# Substitutions in a nanobody against a Comamonas fucosyltransferase

The target is 4-alpha-L-fucosyltransferase from Comamonas, possibly a single domain of it: MNTDIMRVEFSHHIDASEADAEGFYEYYYEYDIYRFTLGGLSLVVRSYSDTWEQASVLRLEEAGKSRPLQPKDLKMPLVQQAREHLQSLGKQELRWFNPRHARYDPL

The starting binder is a nanobody (VHH): QVQLVESGGGLVQAGGSLRLSCAASGFLEGVWRMEWYRQAPGKEREGLAIILRGGHGTRYADSVKGRFTISRDNAKNTVYLQMNSLKPEDTAVYYCNVRVPLDPGLTLSYWGQGTQVTVSA

Folding the sequences together gives this model.
Amino acid sequence: MNTDIMRVEFSHHIDASEADAEGFYEYYYEYDIYRFTLGGLSLVVRSYSDTWEQASVLRLEEAGKSRPLQPKDLKMPLVQQAREHLQSLGKQELRWFNPRHARYDPL
Amino acid sequence: QVQLVESGGGLVQAGGSLRLSCAASGFLEGVWRMEWYRQAPGKEREGLAIILRGGHGTRYADSVKGRFTISRDNAKNTVYLQMNSLKPEDTAVYYCNVRVPLDPGLTLSYWGQGTQVTVSA
């Protein structure tokens, strides 16, 4: 009996500067974090609240260490199952941060 | 690579109007802040206008307040600068800038190549 079931953790975040004396923010980011875990590996995904149909894979984590996703990782069961889960939530524009290009590329 | 491309510059007589556009050529996520700058020959680059996402407001330099209006189209990641009542002093290369988060606590800044605006007397 296979008991490897992907776990999904969800959290909501606001990452903002203090407002200045005139009420103006230097930055204000509101987003959701999805953490998918399978077999000791975790995939961290972010989706901004005002573009909820989009999501970006940020990194892999294992044993408290993290690294960028690499092209070879896209075939991992964890990544495939995470993609399917995100699509089931209506996330149709999925991307990953490619460190070679310093930008997000299509997944 | 993501690139910002400004357009709408040109030659115009004093008192005239121009509308500048700046669009991303690739995917950008989380663009919180879009800005316009200009640089005239022999002068330092000057910040002109800032627009924040989600109704968090705009800000203008005193030199352009009341004459220039910044706006954005979030669906297209495009920022605009409507310039009215243009003066010869507005002659410069105009640049757009956007800021995106890269990771918690880190931001990445993208600049356009610039578009020339020339205002004749």
């Amino acid at each position: 009996m296979n008991t490897d079931i992907m776990r999904v953790e969800f959290s909501h975040h606001i990452d903002a500067s203090e407002a200045d004396a005139e009420g103006f923010y230097e930055y204000y980011y509101e987003y959701d974090i999805y953490r998918f875990t399978l077999g000791g590996l975790s995939l961290v995904v972010r989706s901004y609240s005002d573009t909820w149909e989009q999501a970006s894979v940020l990194r892999l984590e294992e044993a408290g260490k993290s690294r960028p996703l690499q092209p070879k990782d896209l075939k991992m069961p964890l990544v495939q199952q995470a993609r399917e889960h995100l699509q089931s939530l209506g996330k149709q524009e999925l991307r990953w941060f490619n460190p070679r290009h310093a930008r997000y590329d299509p997944l | 690579q993501v690139q910002l491309v400004e357009s709408g510059g040109g030659l115009v007589q004093a008192g005239g109007s121009l509308r500048l556009s700046c669009a991303a050529s690739g995917f950008l996520e989380g663009v919180w802040r879009m800005e316009w700058y200009r640089q005239a020959p022999g002068k330092e680059r000057e910040g002109l206008a800032i627009i924040l996402r989600g109704g968090h407001g705009t800000r203008y330099a005193d030199s352009v307040k009341g004459r220039f209006t910044i706006s954005r189209d979030n669906a297209k990641n495009t920022v605009y600068l409507q310039m009215n009542s243009l003066k010869p002093e507005d002659t410069a290369v105009y640049y757009c800038n956007v800021r995106v988060p890269l990771d918690p606590g880190l931001t990445l800044s993208y600049w356009g190549q610039g578009t020339q605006v020339t205002v004749s007397a």

The target site is rich in aromatic and acidic residues. A loop contributes Asp20, Glu22, Phe24, Tyr25, Glu26 and Tyr27, and another adds Asp50 and Thr51. The strands supply, among others, Asp15, Tyr28, Tyr29, Tyr31, Arg46, Tyr48, Ser56, Arg95, Phe97 and Tyr104.

All structures and binding effects described here are computed, and none has been measured. Numbering is sequential along each chain, without antibody conventions. Each candidate is made from and compared with the working design, the best so far. Initially that is the starting nanobody, which has no reliable modelled position on the target.

## Candidate 1: F27V, L52F, R99M

The binder's Phe27 in CDR1 shrinks to valine, Leu52 in CDR2 becomes aromatic, and Arg99 in CDR3 loses its charge. None has an assignable contact beforehand. Predicted binding is weaker, and the substitutions are dropped. The placement remains uncertain, so no contact explains the loss.

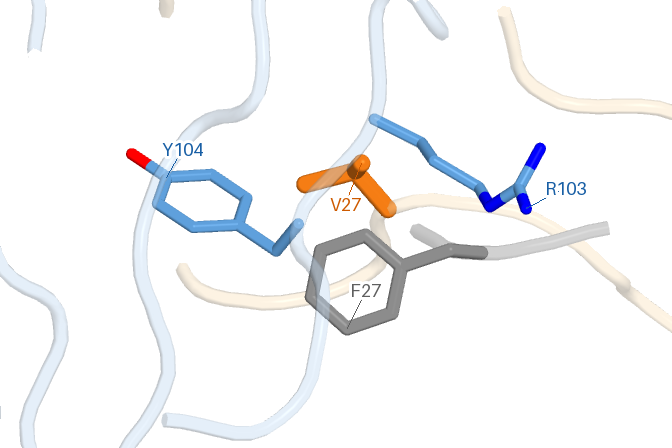
F27V near target Arg103 and Tyr104, with the old binder laid onto the new pose, the old side chain gray, the new one orange and target residues blue. Only one of the repeated predictions is pictured each time, with dashes for its possible hydrogen bonds; only those that persist from model to model count as bonds in the text.

## Candidate 2: F27L, P101F, D103S

Leucine replaces the binder's Phe27, while CDR3 trades rigid Pro101 for phenylalanine and acidic Asp103 for serine. Predicted binding is essentially unchanged. The new ring brings no dependable docking, and the starting sequence stays.

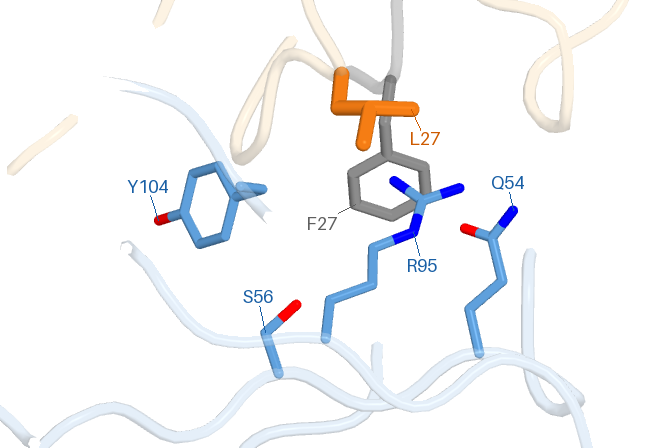
F27L with target Gln54, Ser56, Arg95 and Tyr104.

## Candidate 3: L52E, L108D

Two binder leucines, in CDR2 and CDR3, become acidic. The pair is predicted to impair binding and is discarded. Extra negative charge may suit an acidic site poorly, but without a settled pose that is conjecture.

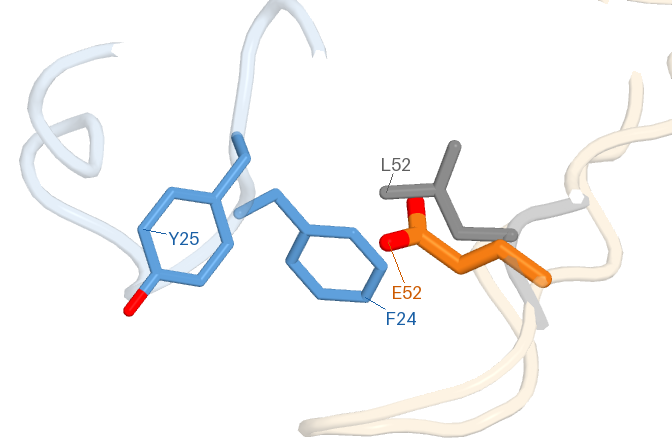
L52E with target Phe24 and Tyr25.

## Candidate 4: I50L, L52T

In CDR2, Ile50 changes its branching and Leu52 becomes a smaller, polar threonine. Predicted binding weakens, so neither is kept. Lost hydrophobic surface could matter, though the model is too uncertain to show it.

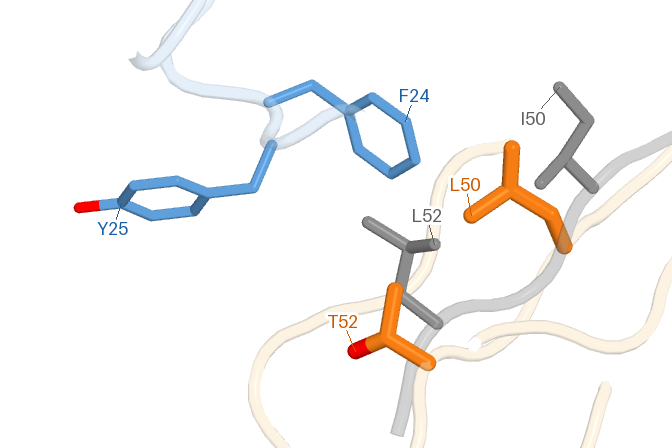
L52T and I50L with target Phe24 and Tyr25.

## Candidate 5: L52V, R53S, P101K

CDR2 is trimmed at Leu52 and Arg53, and a lysine replaces Pro101, in effect moving a positive charge to CDR3. This makes little difference to predicted binding. The nanobody still has no firm placement, and the working design stands.

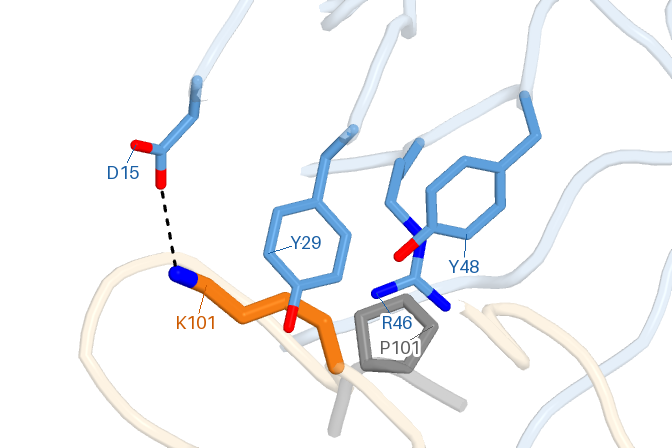
P101K with target Asp15, Tyr29, Arg46 and Tyr48.

## Candidate 6: G30K, P101Y

Flexible Gly30 in CDR1 gains a long, basic side chain, and Pro101 becomes tyrosine. Together they are predicted to impair binding and are set aside. No trustworthy contacts emerge to say why.

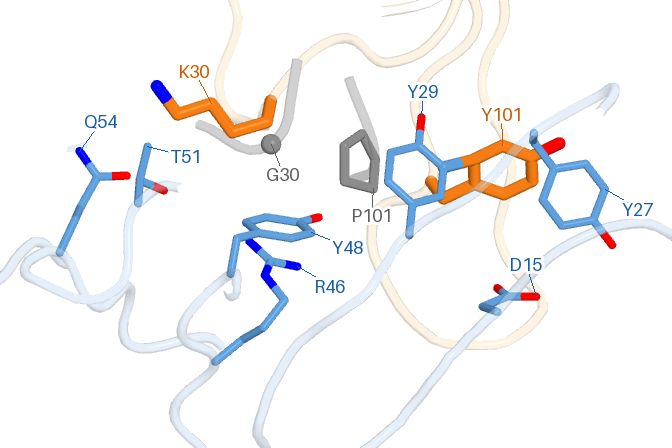
P101Y and G30K with target residues including Tyr29, Arg46 and Tyr48.

## Candidate 7: R99N, V100Y

At the start of CDR3, Arg99 becomes neutral asparagine and Val100 grows into tyrosine. Predicted binding stays about level, the docking is still unresolved, and neither substitution is adopted.

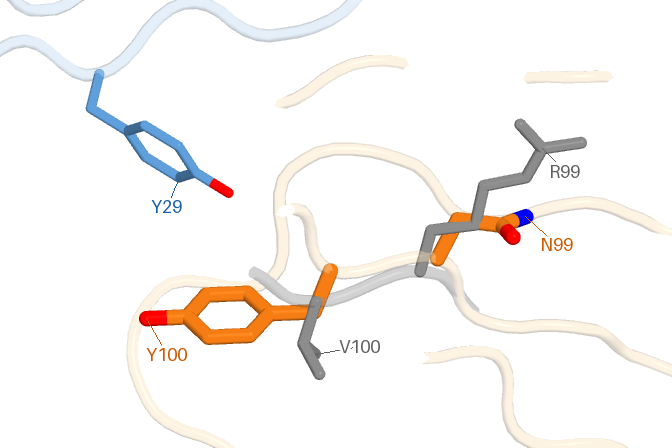
V100Y and R99N near target Tyr29, with the old binder laid onto the new pose.

## Candidate 8: E29S, L52M, P104F

CDR1 loses the acid of Glu29, Leu52 becomes a more flexible methionine, and CDR3 exchanges Pro104 for phenylalanine. The result is weaker predicted binding, with no reliable interface to interpret. All three are dropped.

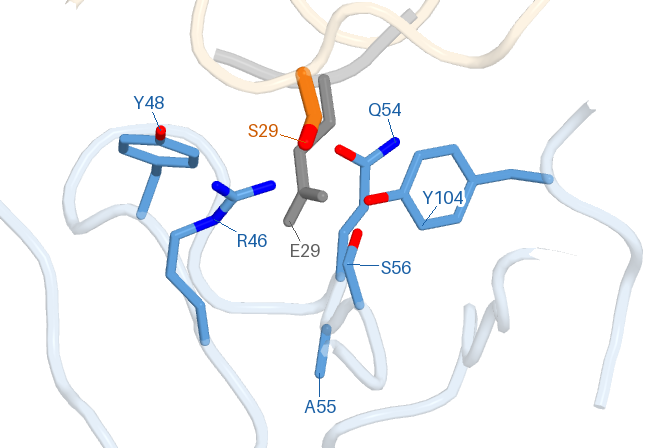
E29S with target residues including Arg46, Tyr48, Ser56 and Tyr104.

## Candidate 9: G30V, R53F

Hydrophobic side chains replace the binder's Gly30 and Arg53. This combination is predicted to impair binding, so the starting sequence remains. The added nonpolar surface finds no definite partner.

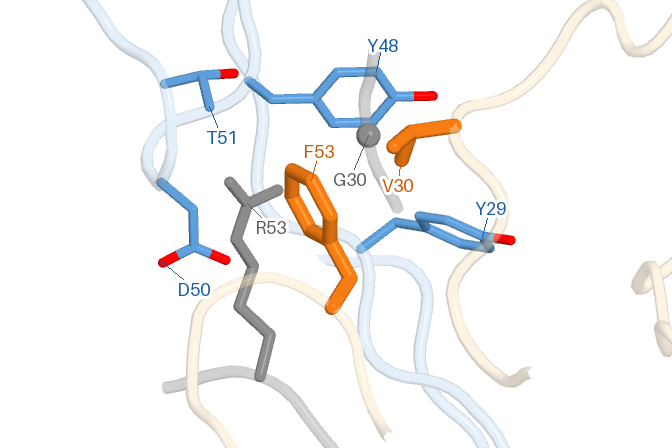
R53F and G30V with target Tyr29, Tyr48, Asp50 and Thr51.

## Candidate 10: F27L, I50V, R53I

Leucine again replaces Phe27, now with a shorter side chain at Ile50 and isoleucine for Arg53 in CDR2. Predicted binding is weaker and the set is rejected. With the pose undefined, the cause cannot be traced.

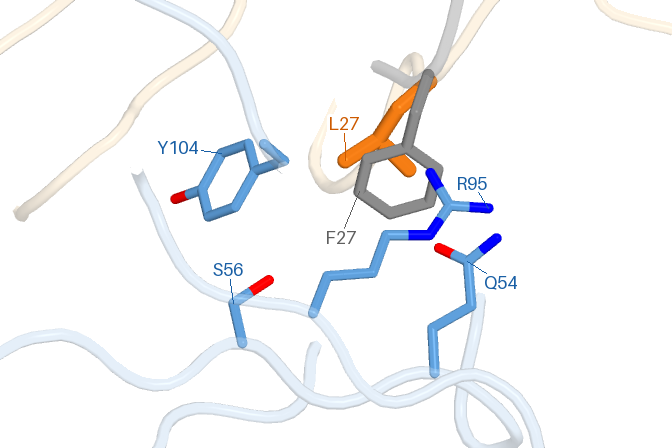
F27L with target Gln54, Ser56, Arg95 and Tyr104.

## Candidate 11: P101H, P104E

Both CDR3 prolines, neither with an assignable contact, are replaced, one by histidine and one by glutamate. The pair is predicted to improve binding and becomes the working design.

Contacts can now be read: binder His101 rests against target Tyr29, while Glu104 has no persistent partner. An imidazole suits a tyrosine surface, and removing the prolines may let the loop take a better shape. Phenylalanine, lysine and tyrosine at 101 brought no gain in other combinations, so neither a ring nor proline removal there guarantees one. The two substitutions cannot be credited separately.

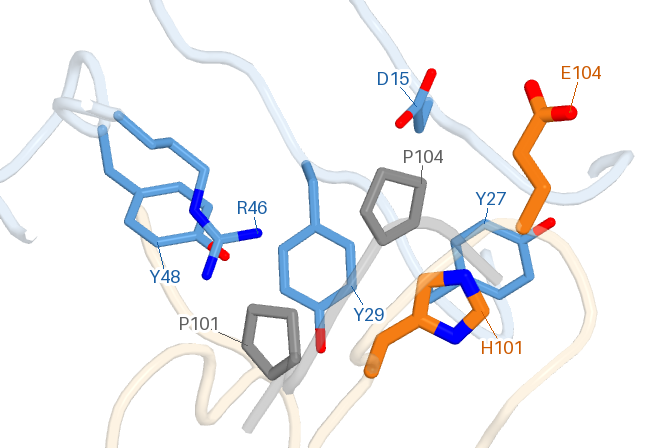
P101H and P104E with target Asp15, Tyr27, Tyr29, Arg46 and Tyr48.

## Candidate 12: F27S, L28I, G30Y

All three lie in CDR1. In the working design, Phe27 lies against target Arg95 and Tyr104, Leu28 makes no lasting contact, and Gly30 grazes target Tyr48. Predicted binding is much stronger, and all three are carried forward.

Binder Tyr30 now packs against target Tyr29, Tyr48 and Asp50 and hydrogen-bonds to that aspartate. Ser27 meets target Phe97, and Ile28 brushes Arg95 and Tyr104. The neighbours adjust too. Binder Glu29 gives up its hydrogen bond to Ser56 and its packing on Tyr104, gaining a backbone hydrogen bond to Arg95. Binder Trp32 settles on target Tyr25 and bonds to its backbone, while binder Arg53 leaves Tyr48.

Tyrosine offers both a ring and a hydroxyl to this mixed aromatic and acidic patch, which lysine and valine, tried earlier at 30, cannot. That is a plausible source of the gain, although the smaller residue at 27 may also help reseat the loop.

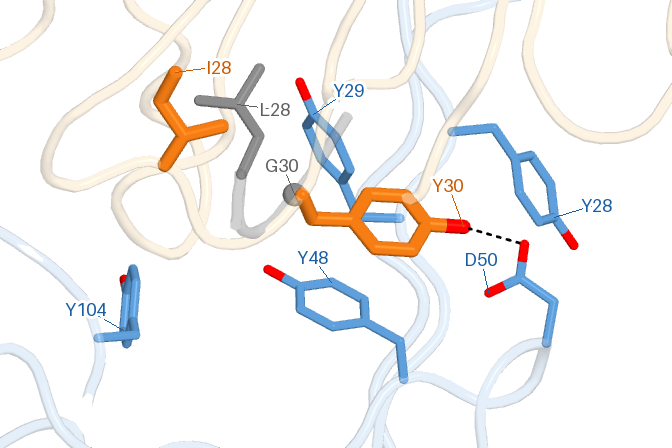
G30Y and L28I with target Tyr28, Tyr29, Tyr48, Asp50 and Tyr104.

## Candidate 13: G105A, T107S, S109D

In CDR3, the backbone of Gly105 hydrogen-bonds to target Asp15, Thr107 hydrogen-bonds to target Tyr29, and Ser109 has no regular partner. These substitutions are predicted to improve binding, and they join the working design.

Ala105 trades the Asp15 bond for packing against target Tyr27. Ser107 keeps the bond to Tyr29, and Asp109 also lacks a stable contact. Target Glu26 becomes more engaged, with binder Trp32 against it and binder Arg99 bonded to its backbone. The alanine methyl probably suits the tyrosine ring and may steady the loop, but its share of the gain is not isolated.

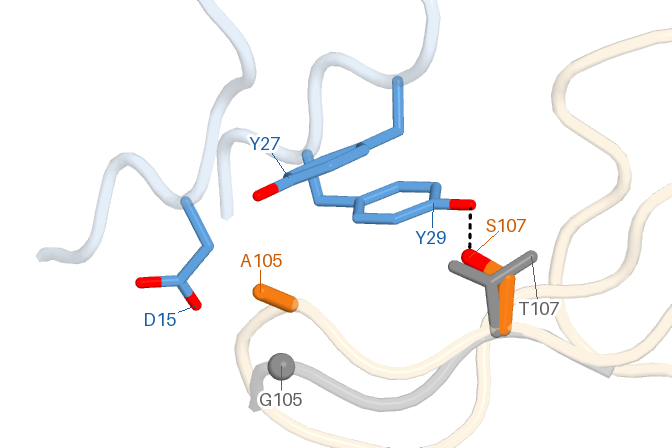
T107S and G105A with target Asp15, Tyr27 and Tyr29.

## Candidate 14: I28F, L52M, A105S

One substitution falls in each CDR. Binder Ile28 lightly contacts target Arg95 and Tyr104, Leu52 sits against Phe24, and Ala105 against Tyr27. Predicted binding falls sharply, and the working design is retained.

Phe28 makes only the same light contacts despite its bulk, and Met52 still meets Phe24, but Ser105 loses Tyr27. Binder Trp32 comes off Tyr25, Ile50 comes off Phe24, and Arg99 loses its bond to the Glu26 backbone. Binder His56 gains packing on target Tyr28. The hold on the target's aromatic loop appears to loosen, perhaps because of the polar residue at 105, the altered shape at 52, or both.

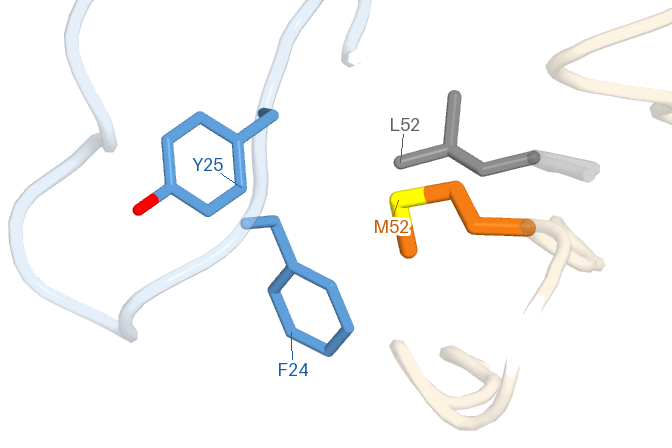
L52M with target Phe24 and Tyr25.

## Candidate 15: Y30G, H101K, S107T

Binder positions 30 and 107 revert, and 101 becomes lysine. Beforehand, Tyr30 covers target Tyr29, Tyr48 and Asp50, and Ser107 bonds to Tyr29. His101 by now packs against target Tyr29, Tyr31 and Tyr48, with a hydrogen bond to the last. The set is predicted to impair binding severely and is not kept.

Gly30 offers just a backbone hydrogen bond to Tyr29. Lys101 still meets Tyr29 and forms a salt bridge with Asp15, but loses Tyr31 and Tyr48. Thr107 has no consistent contact, although it bonded to Tyr29 in an earlier design. Binder Glu29 and Arg53 resume their contacts from before the CDR1 substitutions, and Trp32 loses its bond to the Tyr25 backbone. It seems that one new salt bridge cannot replace two rings fitted into the tyrosine cluster.

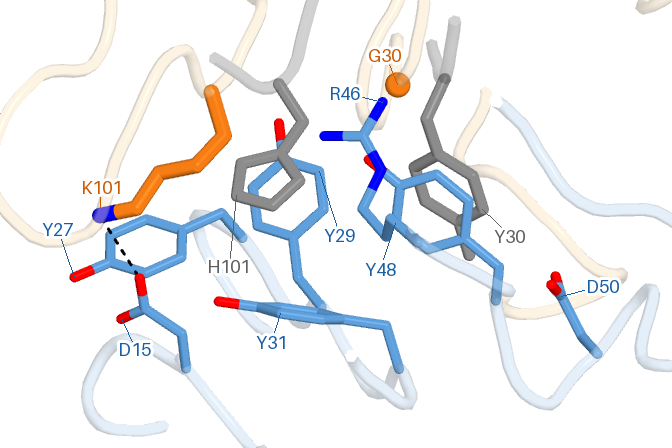
H101K and Y30G with target residues including Asp15, Tyr29, Tyr31, Tyr48 and Asp50.

## Candidate 16: I28L, L102Y, L106I

Binder Ile28 in CDR1 skims target Arg95 and Tyr104. In CDR3, the backbone of Leu102 hydrogen-bonds to Arg46, and Leu106 just reaches target Tyr29. Predicted binding is far weaker, and the substitutions are discarded.

Leu28 keeps the light contacts, but Tyr102 loses the bond and only grazes Arg46, and Ile106 makes no stable contact. Binder Glu29 moves from Ser56 and Arg95 to pack against and hydrogen-bond with Tyr104, while Arg99 loses its bond to the Glu26 backbone. Bulk at 102 and changed branching at 28 and 106 may displace backbones that were well placed.

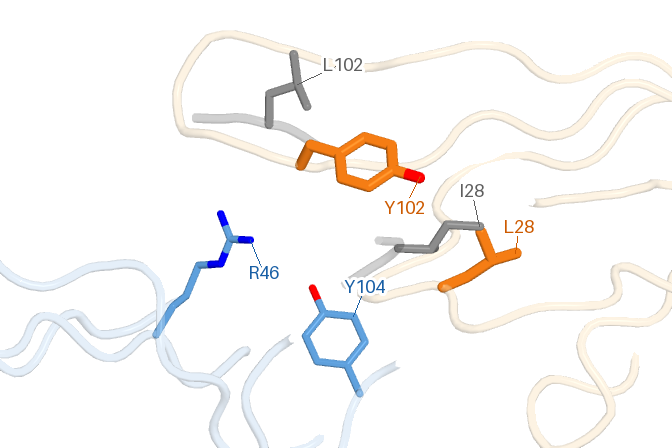
I28L and L102Y with target Arg46 and Tyr104.

## The resulting design

The best design overall is candidate 13, which carries F27S, L28I, G30Y, P101H, P104E, G105A, T107S and S109D. Its modelled interface is confident, and its predicted binding is far stronger than that of the start.

Its sequence is: QVQLVESGGGLVQAGGSLRLSCAASGSIEYVWRMEWYRQAPGKEREGLAIILRGGHGTRYADSVKGRFTISRDNAKNTVYLQMNSLKPEDTAVYYCNVRVHLDEALSLDYWGQGTQVTVSA

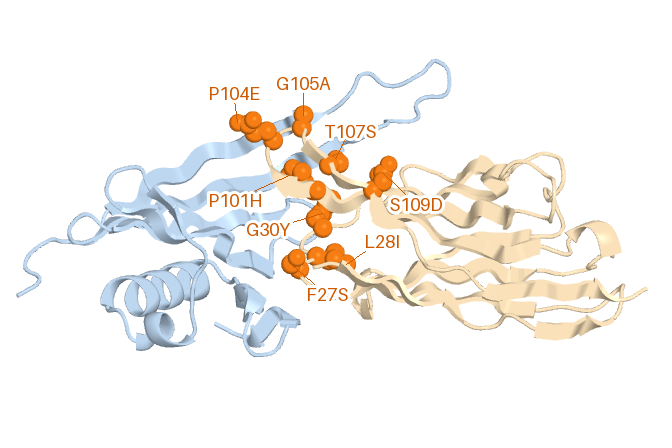
The whole final complex, with the target pale blue, the binder pale orange and side chains that differ from the start as orange spheres.

## What this target wants from a binder

The predictions favor rings that can also hydrogen-bond. Binder Tyr30 and His101 share target Tyr29 and Tyr48, bonding to Asp50 and Tyr48 respectively. Binder Trp32 spans target Tyr25 through Tyr29 and bonds to the backbone of Tyr25 and Glu26.

Around these, the models favor aliphatic side chains against exposed rings, with binder Ile50 and Leu52 on target Phe24 and Ala105 on target Tyr27. Small serines fit at binder 27, against Phe97, and at 107, bonded to target Tyr29. Charges pair up as well: binder Arg33 and Arg99 with target Glu26, Arg53 with Asp50, Arg59 with Asp20 and Glu22, and binder Glu29 with Arg46.

The predictions argue against stripping the rings from binder 30 and 101, making 105 polar, or enlarging Leu102, whose backbone bonds to Arg46. No candidate replacing Leu52 or Ile28 improves predicted binding either. Since every substitution comes in a group, these preferences are inferred from combinations.